# Mutating a minibinder against a Clostridium protein

The starting design is a helical minibinder of 78 residues. It rests its third and fourth helices against the target, a dinitrogenase iron-molybdenum cofactor biosynthesis domain-containing protein from Clostridium.

Target: MSYKIAVASSDGKDINQHFGRAEQFFVYEVEDDNNFKFVELRRATDFHSEHEDHVTKLKNTIKGLNGCKIVLVTQIGDGASRILRSNGIESFDVEDSIENALPKLIKYYSTVNL

Starting design: NIIDAIDNMSKDELAELMEEIEERFKKMAEEEEMTEEEEEEEEELLLIFRRIRRRVRHNRRLRKLEKKVFKAYFKIRR

The predicted pose of the binder on its target:
């Protein structure tokens, strides 16, 4: 079964953005054999309208991550992390290049959560 | 074997085992490259860790240790 990982990144190379301030997410699909491929870029401006309060912004970001099982960010607050988990999205706070991080995370997730 | 032993460990013993796994991952992370033997050991440690996590799912103190194990694993260089 395939699943998707969203990565908060400004440049498509490094995981370098806070969850709450992320401008865009690079989305990767992981296949049943644990190989992965980039599938799309999701921009924060596509999730939000002007003049949103904090709660609405969080809710719309979670909707913008629809279909993702995992989000990688540099930092995330405990409250946002719990809300993501209640919506079926696991968060990990890491600082690494996407190239280095994805194989390590996929190995961890496939081994430890199954 | 270690899996059978895990089924009979107390929560304190499971915490100690998680700390041992964390320490082993930290030592692996000190190296510039992993050997084939260390890659096999890493896999075995992750499977042990999975078994521990199933036993301690509902314990807040032990969930903090789980994050420490993950952070140590994530520092290992490939």
């Amino acid at each position: 079964m395939s699943y998707k990982i969203a990565v908060a990144s400004s440049d498509g190379k490094d995981i370098n953005q806070h969850f709450g301030r992320a401008e865009q997410f690079f989305v990767y699909e992981v296949e049943d054999d644990n190989n992965f491929k980039f599938v799309e870029l999701r921009r924060a401006t596509d999730f939000h309208s002007e003049h949103e309060d904090h709660v609405t912004k969080l809710k719309n970001t979670i909707k913008g991550l629809n279909g993702c099982k995992i989000v990688l960010v540099t930092q995330i607050g405990d409250g946002a992390s719990r809300i993501l988990r209640s919506n079926g999205i696991e968060s990990f706070d890491v600082e690494d290049s996407i190239e280095n991080a994805l194989p390590k995370l996929i190995k961890y997730y496939s081994t430890v959560n199954l | 074997n270690i899996i059978d032993a895990i089924d009979n460990m107390s929560k304190d013993e499971l915490a100690e085992l998680m700390e041992e796994i964390e320490e082993r991952f930290k030592k692996m992370a000190e190296e510039e490259e992993m050997t084939e033997e260390e890659e096999e050991e890493e896999e075995e440690l992750l499977l042990i860790f999975r078994r521990i996590r199933r036993r301690v799912r509902h314990n807040r103190r032990l969930r903090k240790l789980e994050k420490k194990v993950f952070k140590a694993y994530f520092k290992i260089r490939r």

From binder helix 4, F70, Y73 and F74 cover a patch formed by target F92, V94, A101, K104, L105 and Y108, while K67 and K71 pair with target D93. Helix 3 lies along the target's end, from K107 to L114.

All structures here are predicted, and every effect comes from comparing computed interfaces, with nothing measured. Each mutant is made from, and compared with, the best design so far, called the template.

## A5->K + Y73->F + F74->M

What does A5->K + Y73->F + F74->M do?

Computed binding goes up, and this mutant becomes the template. Binder F73 loses tyrosine's hydrogen bond to the target K104 backbone but still lies against K104 and Y108, adding K107. Flexible, nonpolar M74 keeps phenylalanine's partners, and the backbone of binder I76 gains a hydrogen bond to target K104. Binder K5 makes no lasting contact. The credit cannot be divided among the mutations.

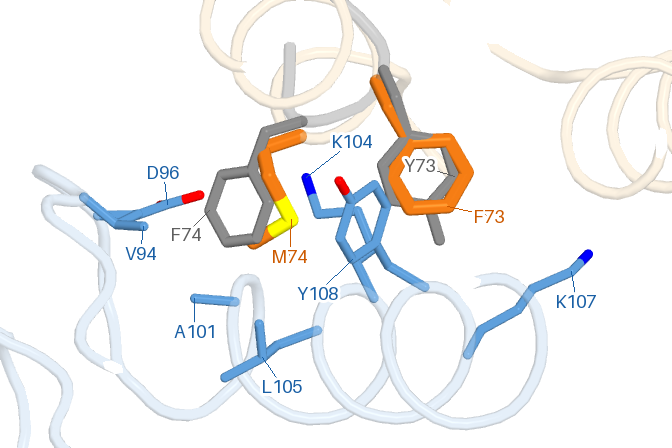
F74->M and Y73->F near target V94, K104 and Y108, with old side chains gray, new ones orange and target residues blue. Dashes in these pictures mark polar contacts in a single prediction; the discussion ignores those that don't recur across predictions.

## F70->W

How does the larger ring of F70->W fare?

The predicted loss is large, so the template stays. Binder F70 touches target F92, V94, L105 and Y108, whereas tryptophan misses V94. The binder shifts, and its K71 parts from target D93. The site probably cannot seat the extra bulk.

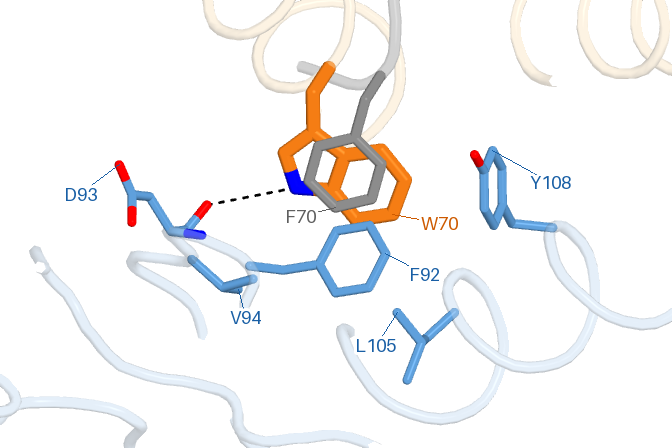
F70->W among target F92, V94, L105 and Y108.

## R53->P + F70->M + R78->Y

What follows from R53->P + F70->M + R78->Y?

This mutant comes out far behind in the prediction and is dropped. Binder M70 reaches target F92 and Y108 but neither V94 nor L105. Binder P53 gives up only faint contacts, though proline may distort helix 3, and Y78 leans on target K107 instead of K104. Poorer packing and a disturbed helix are both plausible causes.

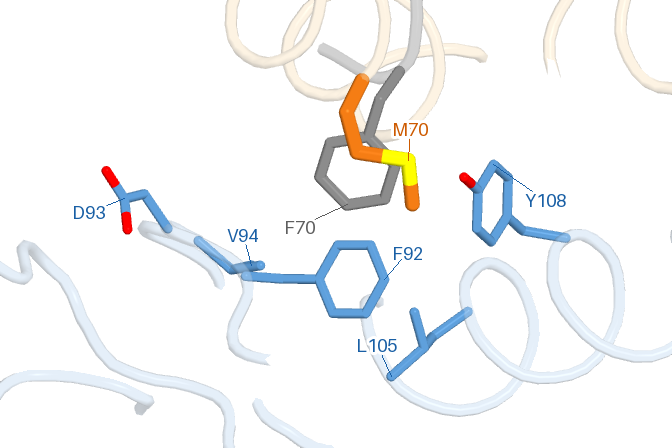
F70->M beside target F92, V94, L105 and Y108.

## L46->T + K67->Y + F73->E

Where does L46->T + K67->Y + F73->E leave the design?

It is far less likely to bind, by the model, and the template stands. The binder cannot be placed reliably, so its new contacts are unknown. In the template, L46 and F73 both lie against target Y108, while K67 only grazes target D93. Making those nonpolar side chains polar is the likeliest problem.

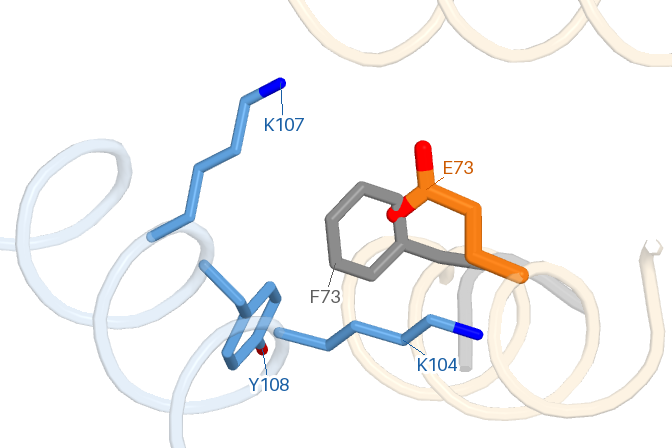
F73->E with target K104, K107 and Y108.

## E42->Q + L46->K + K71->R

What is the effect of E42->Q + L46->K + K71->R?

Computed binding goes down, and none is kept. Binder Q42 reduces a salt bridge with target K107 to a hydrogen bond. Binder K46 loses leucine's contact with target Y108, and R71 keeps the salt bridge to target D93 without the backbone hydrogen bond. A more positive helix 3 may also suit the neighborhood of target K107 poorly.

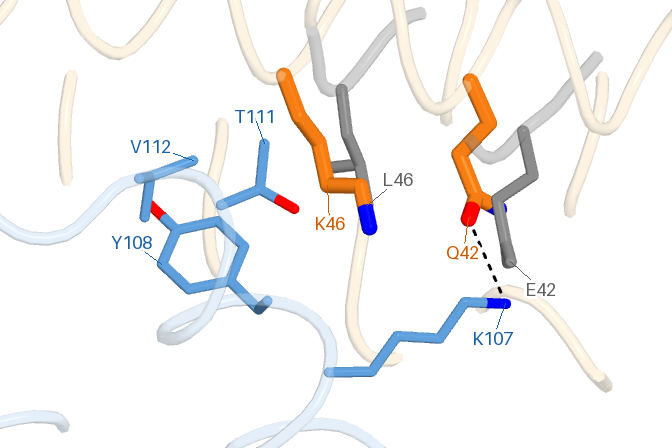
L46->K and E42->Q near target K107, Y108, T111 and V112.

## K68->R

Does K68->R alter the prediction?

Computed binding holds about level, and the template keeps lysine. Neither side chain settles against the target, and the charge is the same. Binder K71 loses its hydrogen bond to the target D93 backbone at no evident cost.

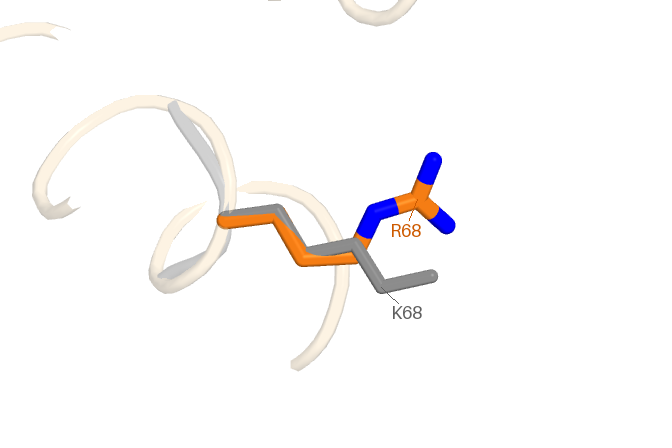
K68->R, with no target residue near enough to draw.

## E38->G + E43->Q

What happens when E38->G + E43->Q removes two acids?

There is a predicted gain, and both mutations join the template. Binder position 38 has no stable contact before or after, Q43 merely brushes target K107 and T111, and binder F73 loses touch with K107. These contacts do not explain the gain.

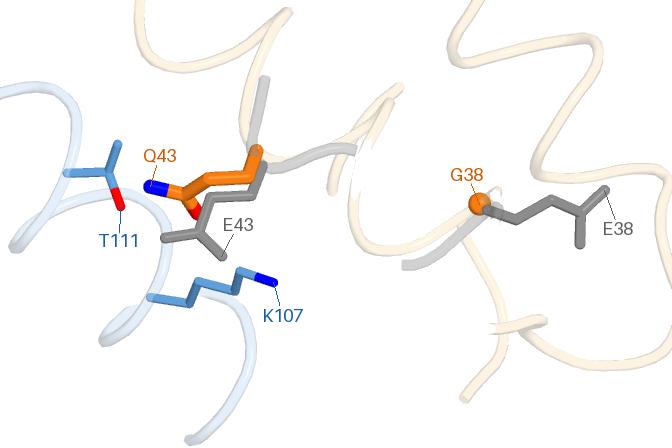
E43->Q and E38->G, shown with target K107 and T111.

## R78->D

How does the charge reversal R78->D turn out?

It is expected to reduce affinity, so arginine stays. An acid might seem well suited to target K104 and K107, but aspartate only skims them, whereas arginine rests against K104. Reach may matter more than charge here.

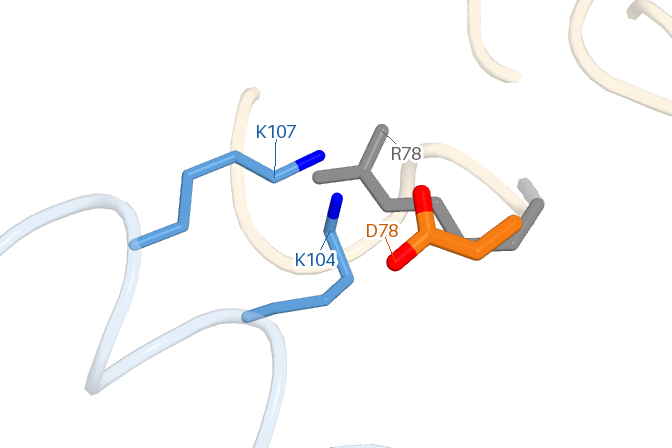
R78->D near target K104 and K107.

## R53->H

What does R53->H bring?

The mutant comes out ahead in the prediction and becomes the template. Histidine lies against target V112 just as arginine does, so the contacts offer no clear reason. A compact, mostly neutral ring may simply be a better neighbor for valine.

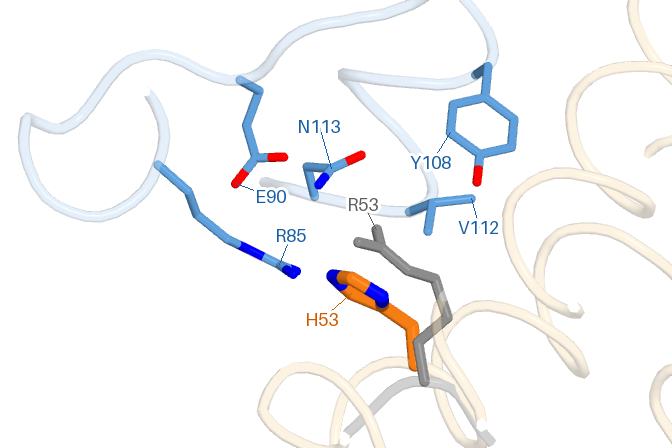
R53->H with target R85, E90, V112 and N113.

## E42->D + F70->L

How do the smaller side chains of E42->D + F70->L perform?

Computed binding falls steeply, and both are discarded. Binder D42 keeps its charge but loses the salt bridge to target K107, probably for lack of length. Binder L70 misses target V94 and L105, and binder F73 comes off target K104 and Y108. New salt bridges to target E90 and D78 apparently cannot compensate.

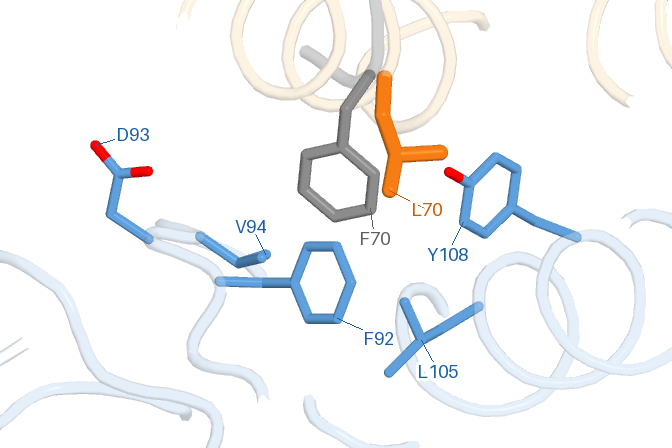
F70->L among target F92, V94, L105 and Y108.

## R50->W + K71->R

What comes of R50->W + K71->R?

A large predicted loss leaves the template unchanged. Binder R50 hydrogen bonds to the backbone of target T111, while tryptophan bonds to that of V112. Binder F49 and H53 both lose target V112, perhaps crowded out by the ring. Binder R71 also forms no salt bridge with target D93, so either mutation could be responsible.

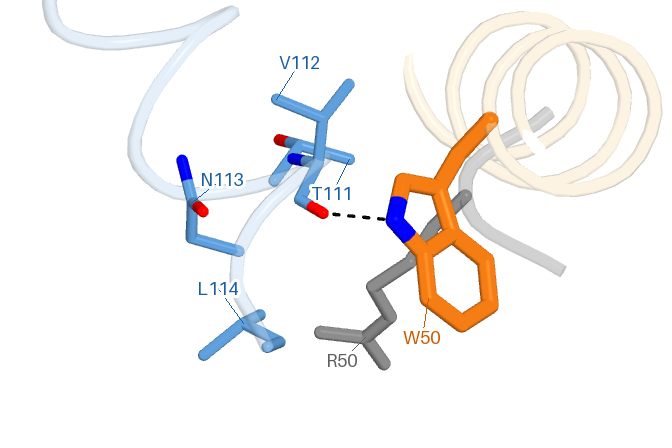
R50->W beside target T111, V112, N113 and L114.

## R63->W

Which way does R63->W move the prediction?

The result is roughly a tie, and arginine is retained. Tryptophan removes a positive charge near target R85 and touches target S81. Relieving that repulsion sounds useful, but this edge of the interface seems to contribute little.

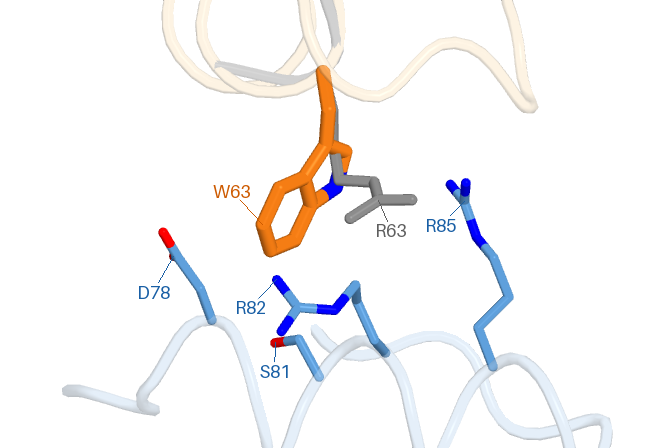
R63->W near target D78, S81, R82 and R85.

## E39->Y + F70->L + F73->W

How does E39->Y + F70->L + F73->W compare with the template?

It finishes far behind in the prediction and is set aside. Binder L70 again misses target V94 and L105, although W73 keeps its predecessor's partners and adds target K107. Binder Y39 has no lasting contact. The binder shifts, separating its E42 and L46 from target K107. Leucine at 70 is a recurring suspect, though never tested alone.

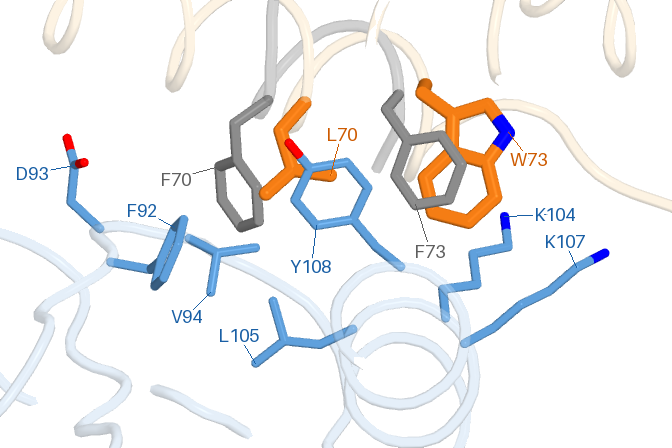
F70->L and F73->W with target F92, V94, K104, L105 and Y108.

## E39->D + M74->Q

What results from E39->D + M74->Q?

The pair is expected to reduce affinity sharply and is not carried forward. Binder M74 touches target V94, A101, K104 and L105. Glutamine retains only V94, and the backbone hydrogen bond to K104 disappears. Since binder D39 gives up only a glancing contact, the likelier cause is a polar amide in a largely nonpolar site.

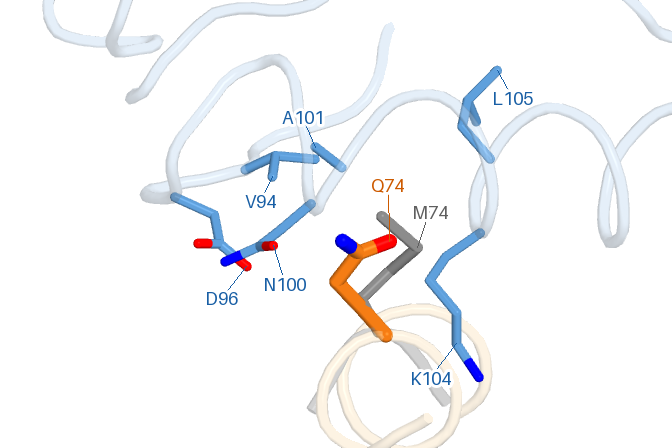
M74->Q among target V94, A101, K104 and L105.

## F49->V + R63->L + F70->M

What does the model make of F49->V + R63->L + F70->M?

This mutant is predicted to be less likely to bind, so the template remains. Binder V49 loses target Y108, and M70 again lacks target V94 and L105. New contacts, including binder L63 with target R85 and binder L46 with target Y108, may explain why the loss is milder than in other mutants at position 70.

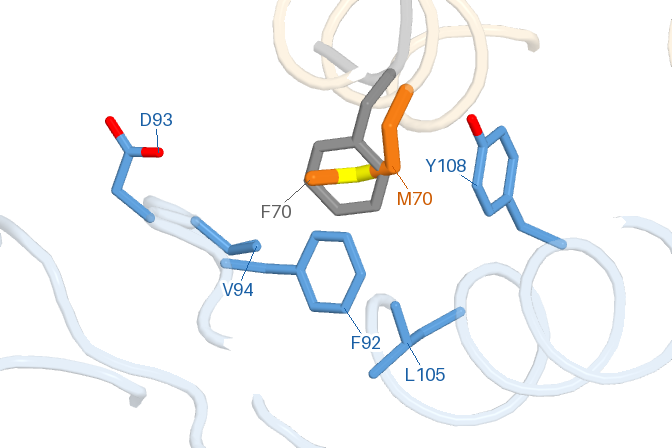
F70->M with target F92, D93, V94, L105 and Y108.

## F73->T + I76->D

How does F73->T + I76->D play out?

Computed binding drops a long way, and neither is adopted. Binder T73 hardly reaches target K104 and Y108, which phenylalanine covers. Binder D76 trades a backbone hydrogen bond to target K104 for a salt bridge, but sits near the like charge of target D96. Lost packing and repulsion probably outweigh the new pairing.

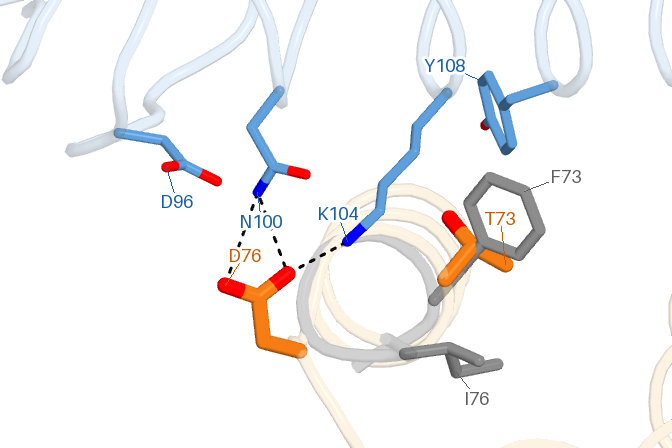
F73->T and I76->D near target D96, N100, K104 and Y108.

## What this target wants from a binder

The best design carries A5->K + E38->G + E43->Q + R53->H + Y73->F + F74->M. It comes out far ahead of the start in the prediction, with a confidently modelled interface.

Final design: NIIDKIDNMSKDELAELMEEIEERFKKMAEEEEMTEEGEEEEQELLLIFRRIHRRVRHNRRLRKLEKKVFKAFMKIRR

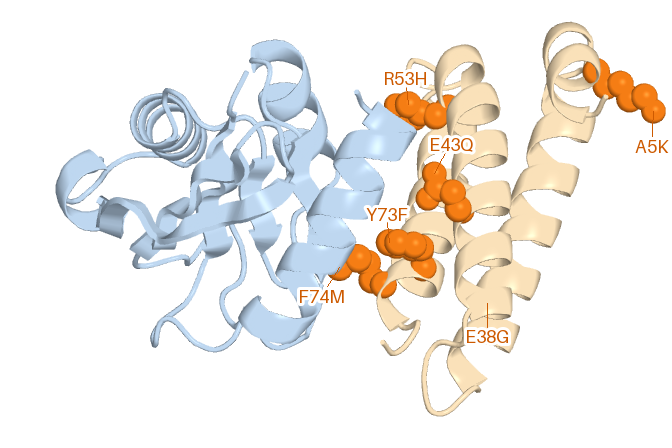
The final complex, with the target pale blue, the binder pale orange and side chains that differ from the start as orange spheres.

The predictions favor a nonpolar center on binder helix 4. Phenylalanine suits position 70, where every replacement tried loses target V94. Position 73 appears to need a ring against target K104 and Y108, and position 74 a nonpolar side chain, such as methionine, that reaches target A101 and L105.

On binder helix 3, they favor nonpolar L46 and F49, R50 bonded to the target T111 backbone, and histidine over arginine at 53. Salt bridges from binder E42 to target K107 and from binder K71 to target D93 flank the center.

The predictions argue against tryptophan at binder position 70 and aspartate at 78, each tested alone. With less certainty, because the mutations come in groups, they also disfavor leucine or methionine at 70, polar replacements at 46, 73 or 74, tryptophan at 50 and proline at 53. New salt bridges at the rim do not appear to make up for lost packing at the center.